Student: What is the target, and where does the binder sit?

Tutor: It is an (S)-ureidoglycine aminohydrolase cupin domain-containing protein from Actinomycetes, possibly just one domain of it. The binder, a nanobody, sits against strands and loops rich in acidic residues. All structures and binding outcomes here are computed predictions, not laboratory measurements.

Student: Here is the target: MTALQPNGVLRAAHVPVELVDVPADQSVAGRPQTGSVELGTLGEVEVGIWEMTEGTMTDVESDEIFVVLSGRATVEFADGTEPLTLVAGDVVRLAEGARTTWTVTERLRKIYLT

And the starting nanobody: QVQLVESGGGSVQAGGSLRLSCAASGSTGRIFLMGWFRQAPGKEREGVAALIVSVGITYYADSVKGRFTVSLDNAKNTVYLQMNSLKPEDTALYYCAARRYSHNGGLDPAFMKYWGQGTQVTVSA

Predicted starting complex, target first:
Amino acid sequence: MTALQPNGVLRAAHVPVELVDVPADQSVAGRPQTGSVELGTLGEVEVGIWEMTEGTMTDVESDEIFVVLSGRATVEFADGTEPLTLVAGDVVRLAEGARTTWTVTERLRKIYLT
Amino acid sequence: QVQLVESGGGSVQAGGSLRLSCAASGSTGRIFLMGWFRQAPGKEREGVAALIVSVGITYYADSVKGRFTVSLDNAKNTVYLQMNSLKPEDTALYYCAARRYSHNGGLDPAFMKYWGQGTQVTVSA
């Protein structure tokens, strides 16, 4: 249903994403939920949608680029890299293995490429 | 594609040990997380243990912490599950699985992309 077909279009803002609780050992505040759905591949690159509800969690990142579709978040890095403040339209690169803290203040939806 | 082949299952008495192996082949350079899942008769598949390939961070289900250890041999693209102090409730079909994206779903089977065929572990009282 959600696979992007050749010469096709998906309304990314409207694609259903099933959300589940962030694992307890990654959940810091607000009981955030996350979910994702793969849309397809371009060569070896996987393209999908990821969503997180309001709250704070920790994560370990895969190598990815993402584009924010909607929402607001801050991403902090354990290694001291300057935090990111994210809004719709932002394009972000995350390094493989980066240890992050996500604080979402407005339910965030992004398109990821990995 | 990634192919996963499990081995090492068998029968053992309670308190015993087994070591499972999962060899990965194909496009293995893109794997983010590999791990072990199990399904007992009449139950849903559940996560057991997994690791993040690039940094070695591990995750364990509460029911196996302190008894099971997941590890990786990068040279052989092989993940292992060392199972000690086995209990009858550990009896299940054990699956190796992998995924390419963090999903930050931990051990949730719903986020796994590639699955092996499974290897049976039976623990008798």
């Amino acid at each position: 249903m959600t696979a992007l077909q050749p010469n096709g279009v998906l309304r990314a803002a409207h694609v259903p994403v099933e959300l589940v609780d962030v694992p307890a050992d990654q959940s810091v505040a607000g009981r955030p939920q996350t979910g994702s759905v793969e849309l397809g591949t371009l060569g070896e690159v996987e393209v999908g949608i990821w969503e997180m509800t309001e709250g704070t969690m920790t994560d370990v990142e895969s190598d990815e680029i993402f584009v924010v579709l909607s929402g607001r978040a801050t991403v902090e890095f354990a290694d001291g890299t300057e935090p990111l403040t994210l809004v719709a339209g932002d394009v972000v690169r995350l390094a493989e293995g980066a240890r992050t803290t996500w604080t979402v203040t407005e339910r965030l939806r992004k398109i990821y490429l990995t | 594609q990634v192919q996963l082949v499990e081995s090492g299952g068998g029968s053992v008495q309670a308190g015993g040990s087994l070591r499972l192996s999962c060899a990965a082949s194909g496009s293995t350079g893109r794997i983010f997380l590999m791990g072990w899942f199990r399904q007992a008769p009449g139950k849903e598949r559940e996560g057991v243990a997994a690791l993040i390939v690039s940094v070695g961070i591990t995750y364990y289900a509460d029911s196996v912490k302190g008894r099971f250890t997941v590890s990786l041999d990068n040279a052989k693209n092989t993940v292992y599950l060392q199972m000690n102090s086995l209990k009858p409730e550990d009896t299940a079909l054990y699956y190796c699985a992998a995924r390419r994206y963090s999903h930050n779903g931990g051990l949730d089977p719903a986020f796994m992309k590639y699955w092996g065929q499974g290897t049976q572990v039976t623990v008798s009282a």

How are they numbered?

Tutor: Sequentially along each chain, without an antibody scheme. Mutations are always in the binder, and each variant is built on and compared with the best design so far.

Student: What happens with Arg30→Ser in CDR1 plus Ser102→Leu in CDR3?

Tutor: Computed binding goes down, and the binder cannot be placed reliably. Arg30 only grazes target Glu44, whereas Ser102 hydrogen-bonds to target Asp59, Val60 and Ser62. Leucine may crowd that polar spot, but either mutation could be responsible.

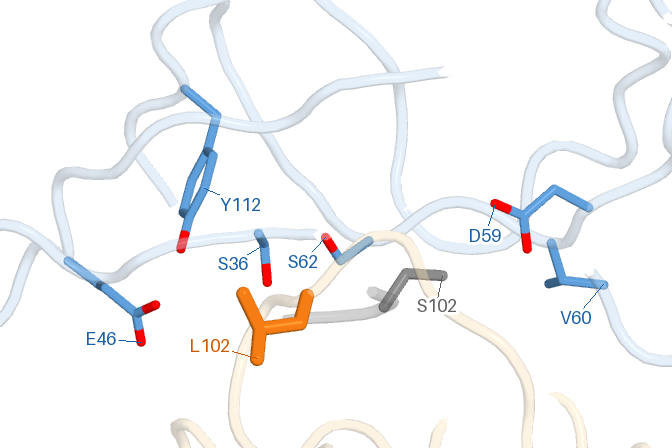
Ser102→Leu, with the old side chain gray, the new one orange, and target residues including Asp59, Val60 and Ser62 blue. Dashes in these pictures mark polar contacts in a single prediction; only those that persist from model to model count as bonds in the text.

Student: And Ile57→Pro in CDR2?

Tutor: It is predicted to be neutral. Isoleucine rests against target Val60 and Arg99, while proline makes no lasting contact. That packing may be dispensable, or offset by a new hydrogen bond from binder Arg30 to the backbone of target Thr114.

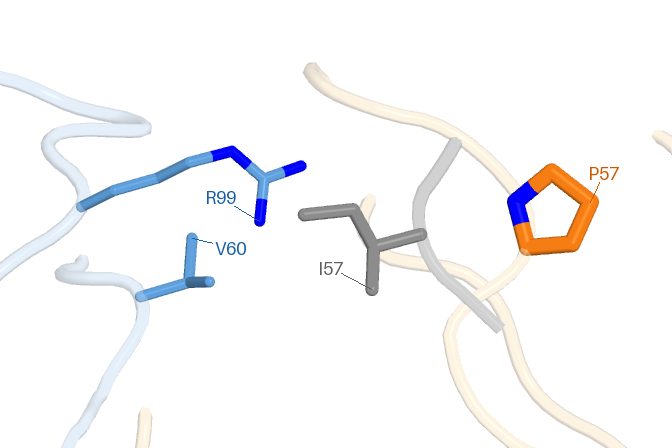
Ile57→Pro beside target Val60 and Arg99.

Student: What about His103→Thr in CDR3?

Tutor: Computed binding holds steady. Histidine's hydrogen bond to target Ser36 disappears, and the shorter threonine merely brushes the surface, so that bond seems inessential.

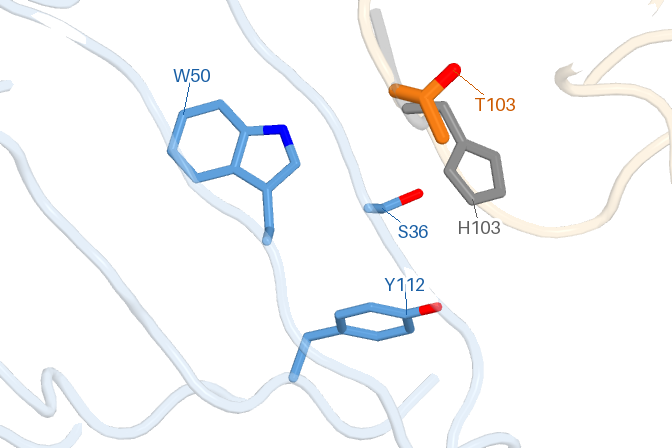
His103→Thr near target Ser36, Trp50 and Tyr112.

Student: How does Ser54→Tyr in CDR2 fare?

Tutor: It comes out behind in the prediction, with no dependable binding position. Serine hydrogen-bonds to target Glu96, and a bulky ring may not fit there.

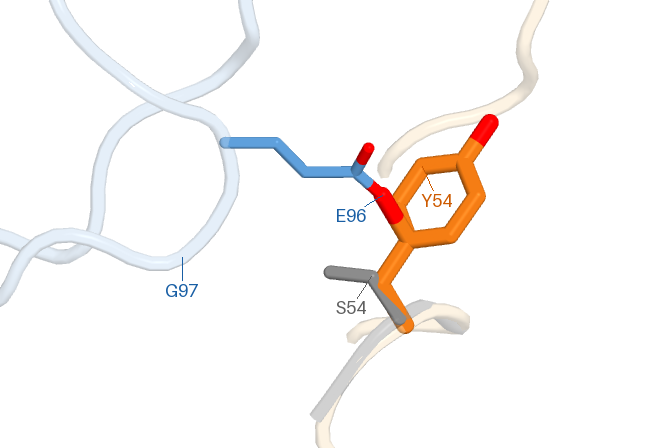
Ser54→Tyr beside target Glu96 and Gly97.

Student: And Phe32→Asp in CDR1?

Tutor: Computed binding goes down sharply, and the placement becomes uncertain. Phenylalanine lies against target Val60, Glu61, Ser62 and Glu96. Aspartate removes the ring and probably brings negative charge too near those glutamates.

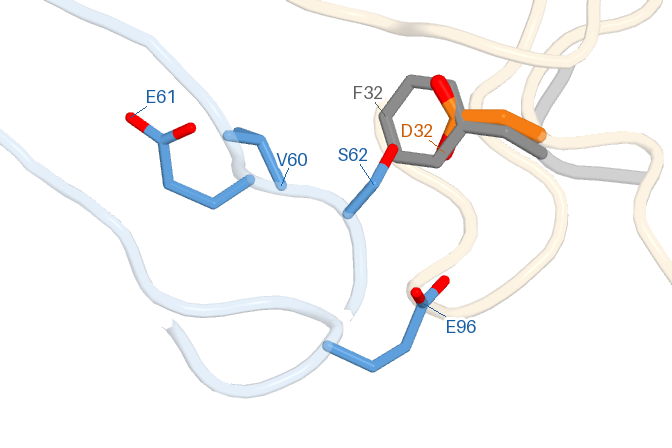
Phe32→Asp with target Val60, Glu61, Ser62 and Glu96.

Student: What does Asn104→Leu in CDR3 do?

Tutor: The prediction is neutral. Asparagine hydrogen-bonds to target Thr34 and touches Met57 and Asp59, while leucine only skims target Gln26 and Thr34. Binder Ser102 also trades its bond to target Asp59 for contact with Glu61.

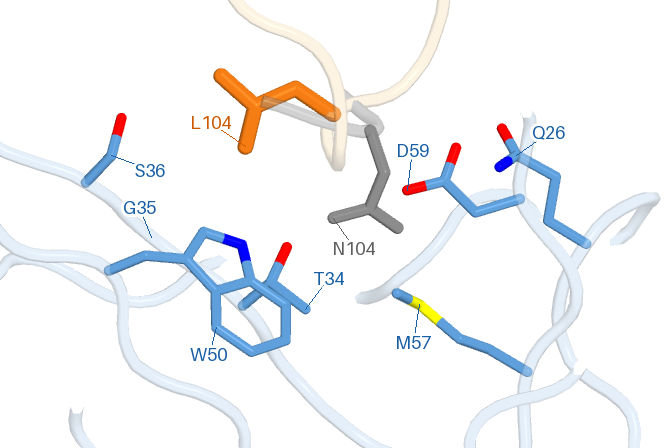
Asn104→Leu near target Gln26, Thr34, Met57 and Asp59.

Student: What about Phe32→Trp?

Tutor: It is predicted to be deleterious, and no convincing complex emerges. Tryptophan is still aromatic, but may be too large for phenylalanine's place against target Val60 to Ser62.

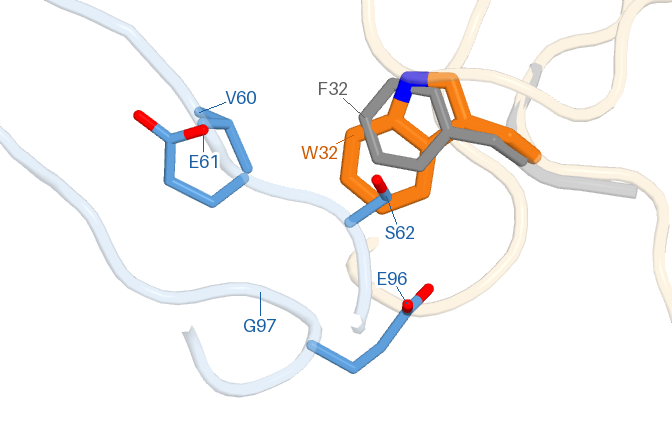
Phe32→Trp with target Val60, Glu61, Ser62 and Glu96.

Student: And Ser54→Thr together with Ile57→Val?

Tutor: They come out level in the prediction. Threonine keeps the hydrogen bond to target Glu96, suggesting that a small hydroxyl side chain suits this position. Valine still touches target Val60 but no longer Arg99.

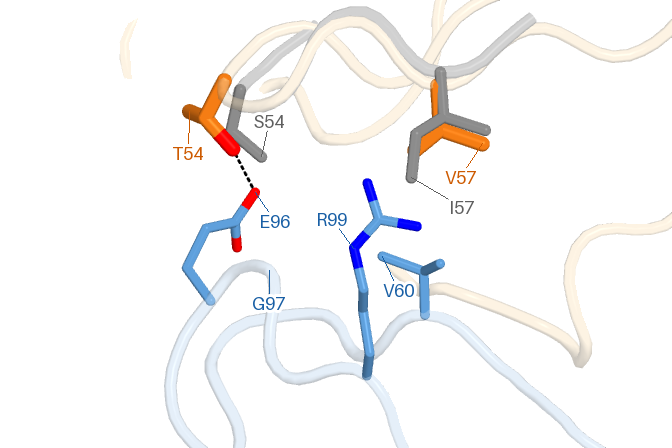
Ser54→Thr and Ile57→Val near target Val60, Glu96 and Arg99.

Student: What happens with Asn104→Ala?

Tutor: Computed binding goes up, making this the best design so far. Alanine gives up asparagine's contacts and packs against target Val22, while the backbone of binder Gly105 hydrogen-bonds to target Gln26. Since leucine is neutral here, small size may be what lets the loop settle.

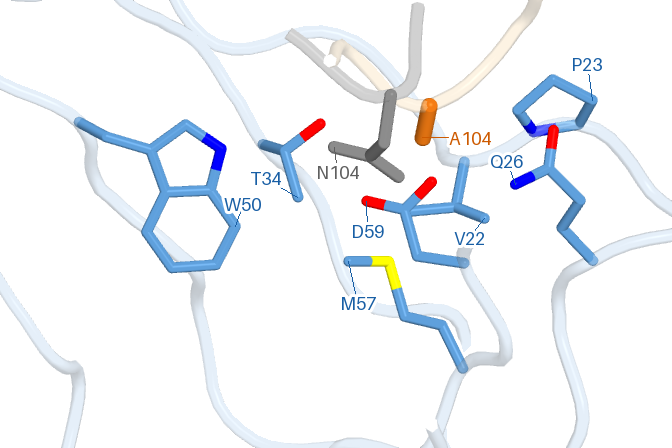
Asn104→Ala near target Val22, Gln26 and Thr34.

Student: With Ala104 in place, what about Phe32→Tyr plus Ser102→Gly?

Tutor: The pair is predicted to be neutral. Tyrosine keeps a ring against target Val60 and Ser62 and adds a hydrogen bond to the Val60 backbone. Glycine loses serine's bond to that backbone but retains the main-chain bond to target Ser62. The changes may offset each other.

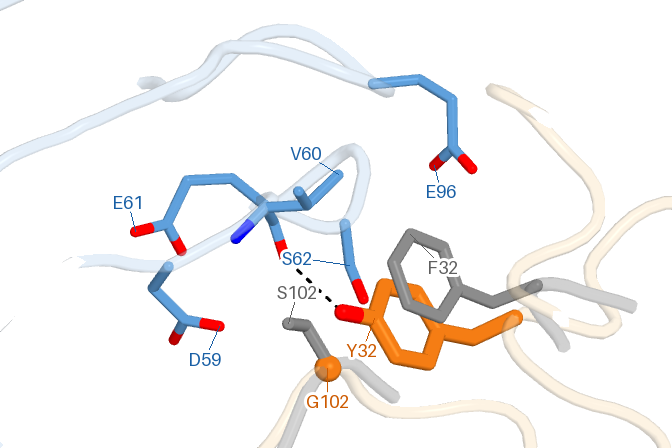
Phe32→Tyr and Ser102→Gly beside target Val60, Glu61 and Ser62.

Student: And Ile52→Met in CDR2 with His103→Phe?

Tutor: This variant comes out behind in the prediction. Methionine touches target Val60, as isoleucine does. Phenylalanine replaces the hydrogen bond to target Ser36 with packing on Val20, Thr34 and Gly35, and binder Arg100 loses its bond to the backbone of target Thr114. Neither mutation can be singled out.

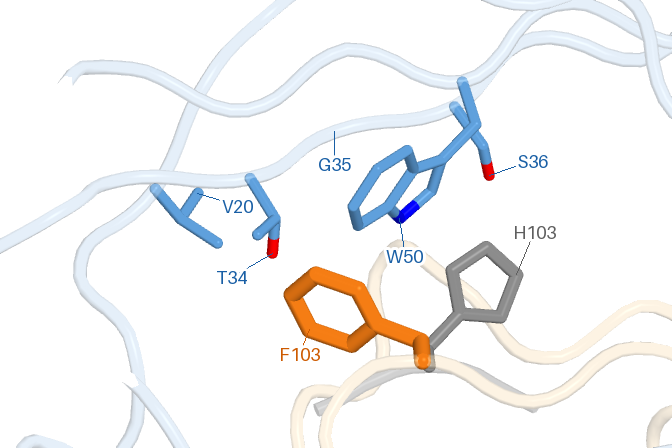
His103→Phe near target Val20, Thr34, Gly35 and Ser36.

Student: How about Tyr101→Asn in CDR3?

Tutor: Computed binding goes down. Tyrosine packs against target Trp50, Glu64, Tyr112 and Thr114 and hydrogen-bonds to Glu64 and Lys110. Asparagine offers only a bond to target Glu46, probably too little to replace that broad contact.

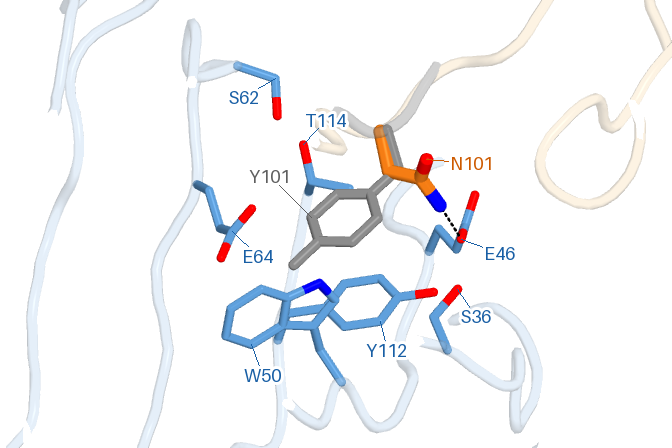
Tyr101→Asn with target Glu46, Trp50, Glu64 and Tyr112.

Student: And Tyr101→Phe with His103→Gln?

Tutor: Together they are predicted to be beneficial, and both carry forward. Phenylalanine loses tyrosine's hydrogen bonds but packs against target Ser36, Trp50, Tyr112 and Thr114, suggesting that the ring matters more than the hydroxyl. Glutamine hydrogen-bonds to target Thr34 and Trp50 in place of Ser36. Their separate contributions are unknown.

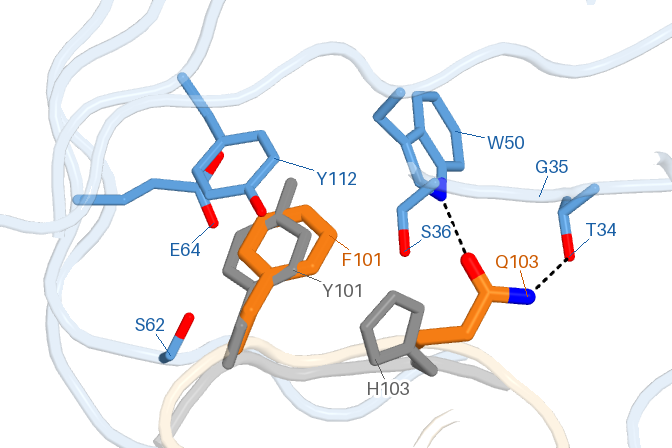
Tyr101→Phe and His103→Gln among target Thr34, Ser36, Trp50 and Tyr112.

Student: What does Phe32→Leu do on that design?

Tutor: It comes out far behind in the prediction, without a trustworthy placement. Leucine is hydrophobic too, so the surface from target Val60 to Ser62 seems to need a flat ring of about phenylalanine's size.

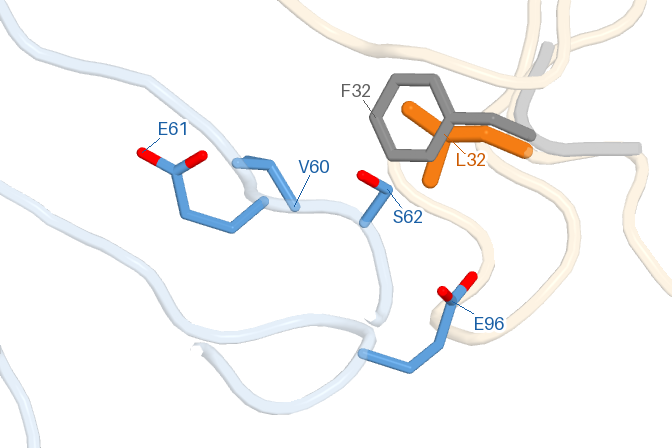
Phe32→Leu with target Val60, Glu61, Ser62 and Glu96.

Student: And Lys113→Val in CDR3?

Tutor: It is predicted to be strongly deleterious, leaving the binder's position unresolved. Lysine forms salt bridges with target Glu38 and Glu46. Valine has neither the charge nor the reach, which likely explains the drop.

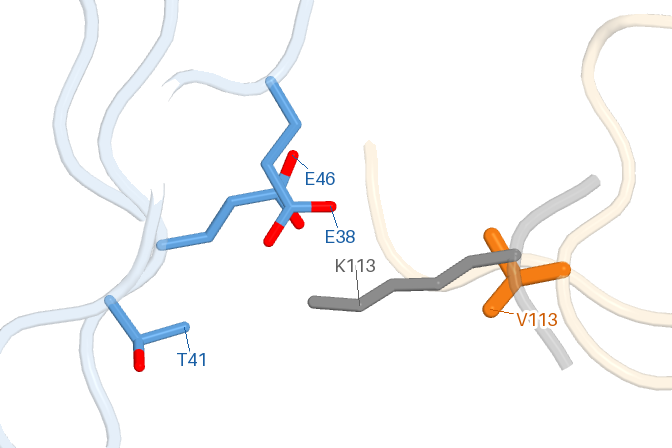
Lys113→Val near target Glu38, Thr41 and Glu46.

Student: What about Ile52→Leu with Val55→Thr, both in CDR2?

Tutor: Computed binding goes down steeply. Yet leucine still packs against target Val60, and position 55 merely goes from grazing target Val60 and Gly97 to grazing Gly97 alone. The contacts don't explain so large a loss.

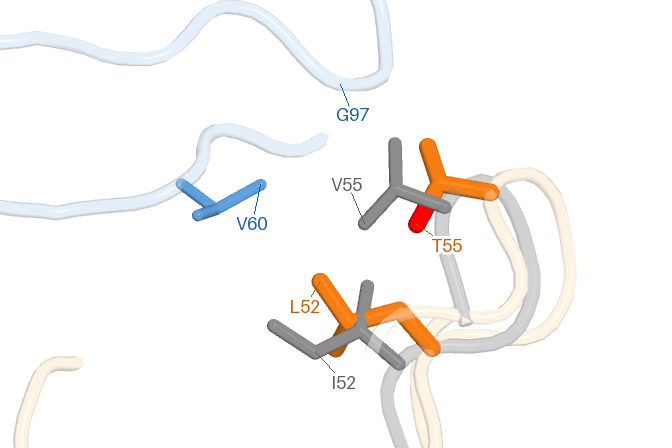
Ile52→Leu and Val55→Thr beside target Val60 and Gly97.

Student: And Ala110→Arg in CDR3?

Tutor: It comes out ahead in the prediction and is kept. Alanine has no stable contact, whereas arginine forms a salt bridge with target Glu18 and packs against Val20. Its length and charge apparently recruit another acidic residue. Binder Ser102 also shifts its hydrogen bonding from target Val60 to Glu61.

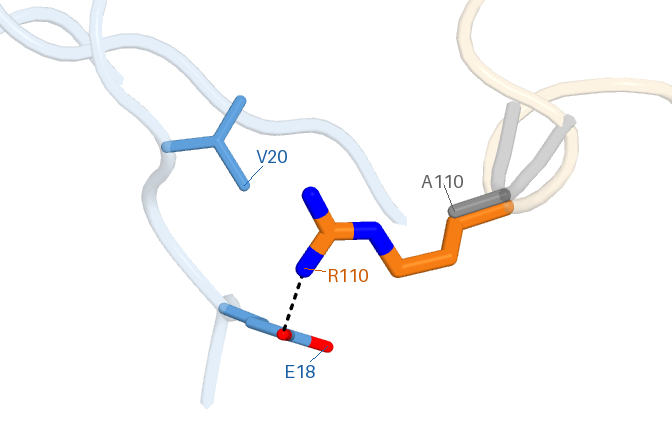
Ala110→Arg beside target Glu18 and Val20.

Student: Which design is best overall?

Tutor: That one, carrying Tyr101→Phe, His103→Gln, Asn104→Ala and Ala110→Arg. Its computed binding is far above the start's, though the modelled interface is only moderately certain.

Its sequence is: QVQLVESGGGSVQAGGSLRLSCAASGSTGRIFLMGWFRQAPGKEREGVAALIVSVGITYYADSVKGRFTVSLDNAKNTVYLQMNSLKPEDTALYYCAARRFSQAGGLDPRFMKYWGQGTQVTVSA

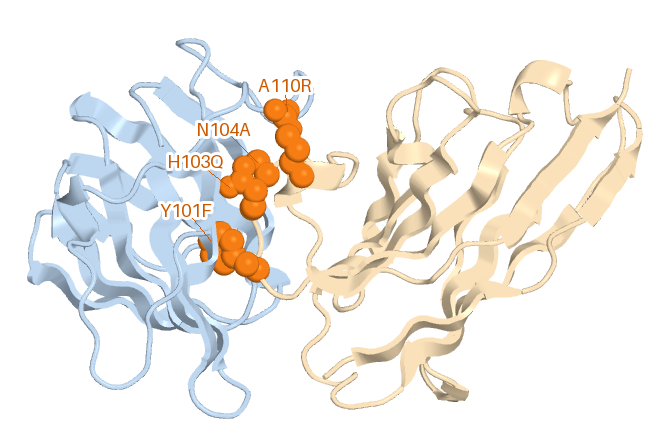
The final complex, with the target pale blue, the binder pale orange, and side chains that differ from the start as orange spheres.

Student: So what does this target want from a binder?

Tutor: The predictions favor two aromatic anchors: binder Phe32 against target Val60 to Ser62, and binder Phe101 against target Trp50 and Tyr112. Tyrosine also appears workable at both. They favor long, positive side chains facing glutamates, with binder Lys113 meeting target Glu38 and Glu46, and binder Arg110 meeting target Glu18. Binder Arg100 also pairs with target Glu96, although it is never varied.

Around these, the predictions favor alanine at binder position 104, small residues at 54 and 102, and glutamine at 103 alongside Phe101. Position 57 seems tolerant. They disfavor aspartate, leucine or tryptophan at 32, tyrosine at 54, asparagine at 101 and valine at 113. Keeping binder Ile52 is prudent, since both variants replacing it lose computed binding, though each carries a second mutation.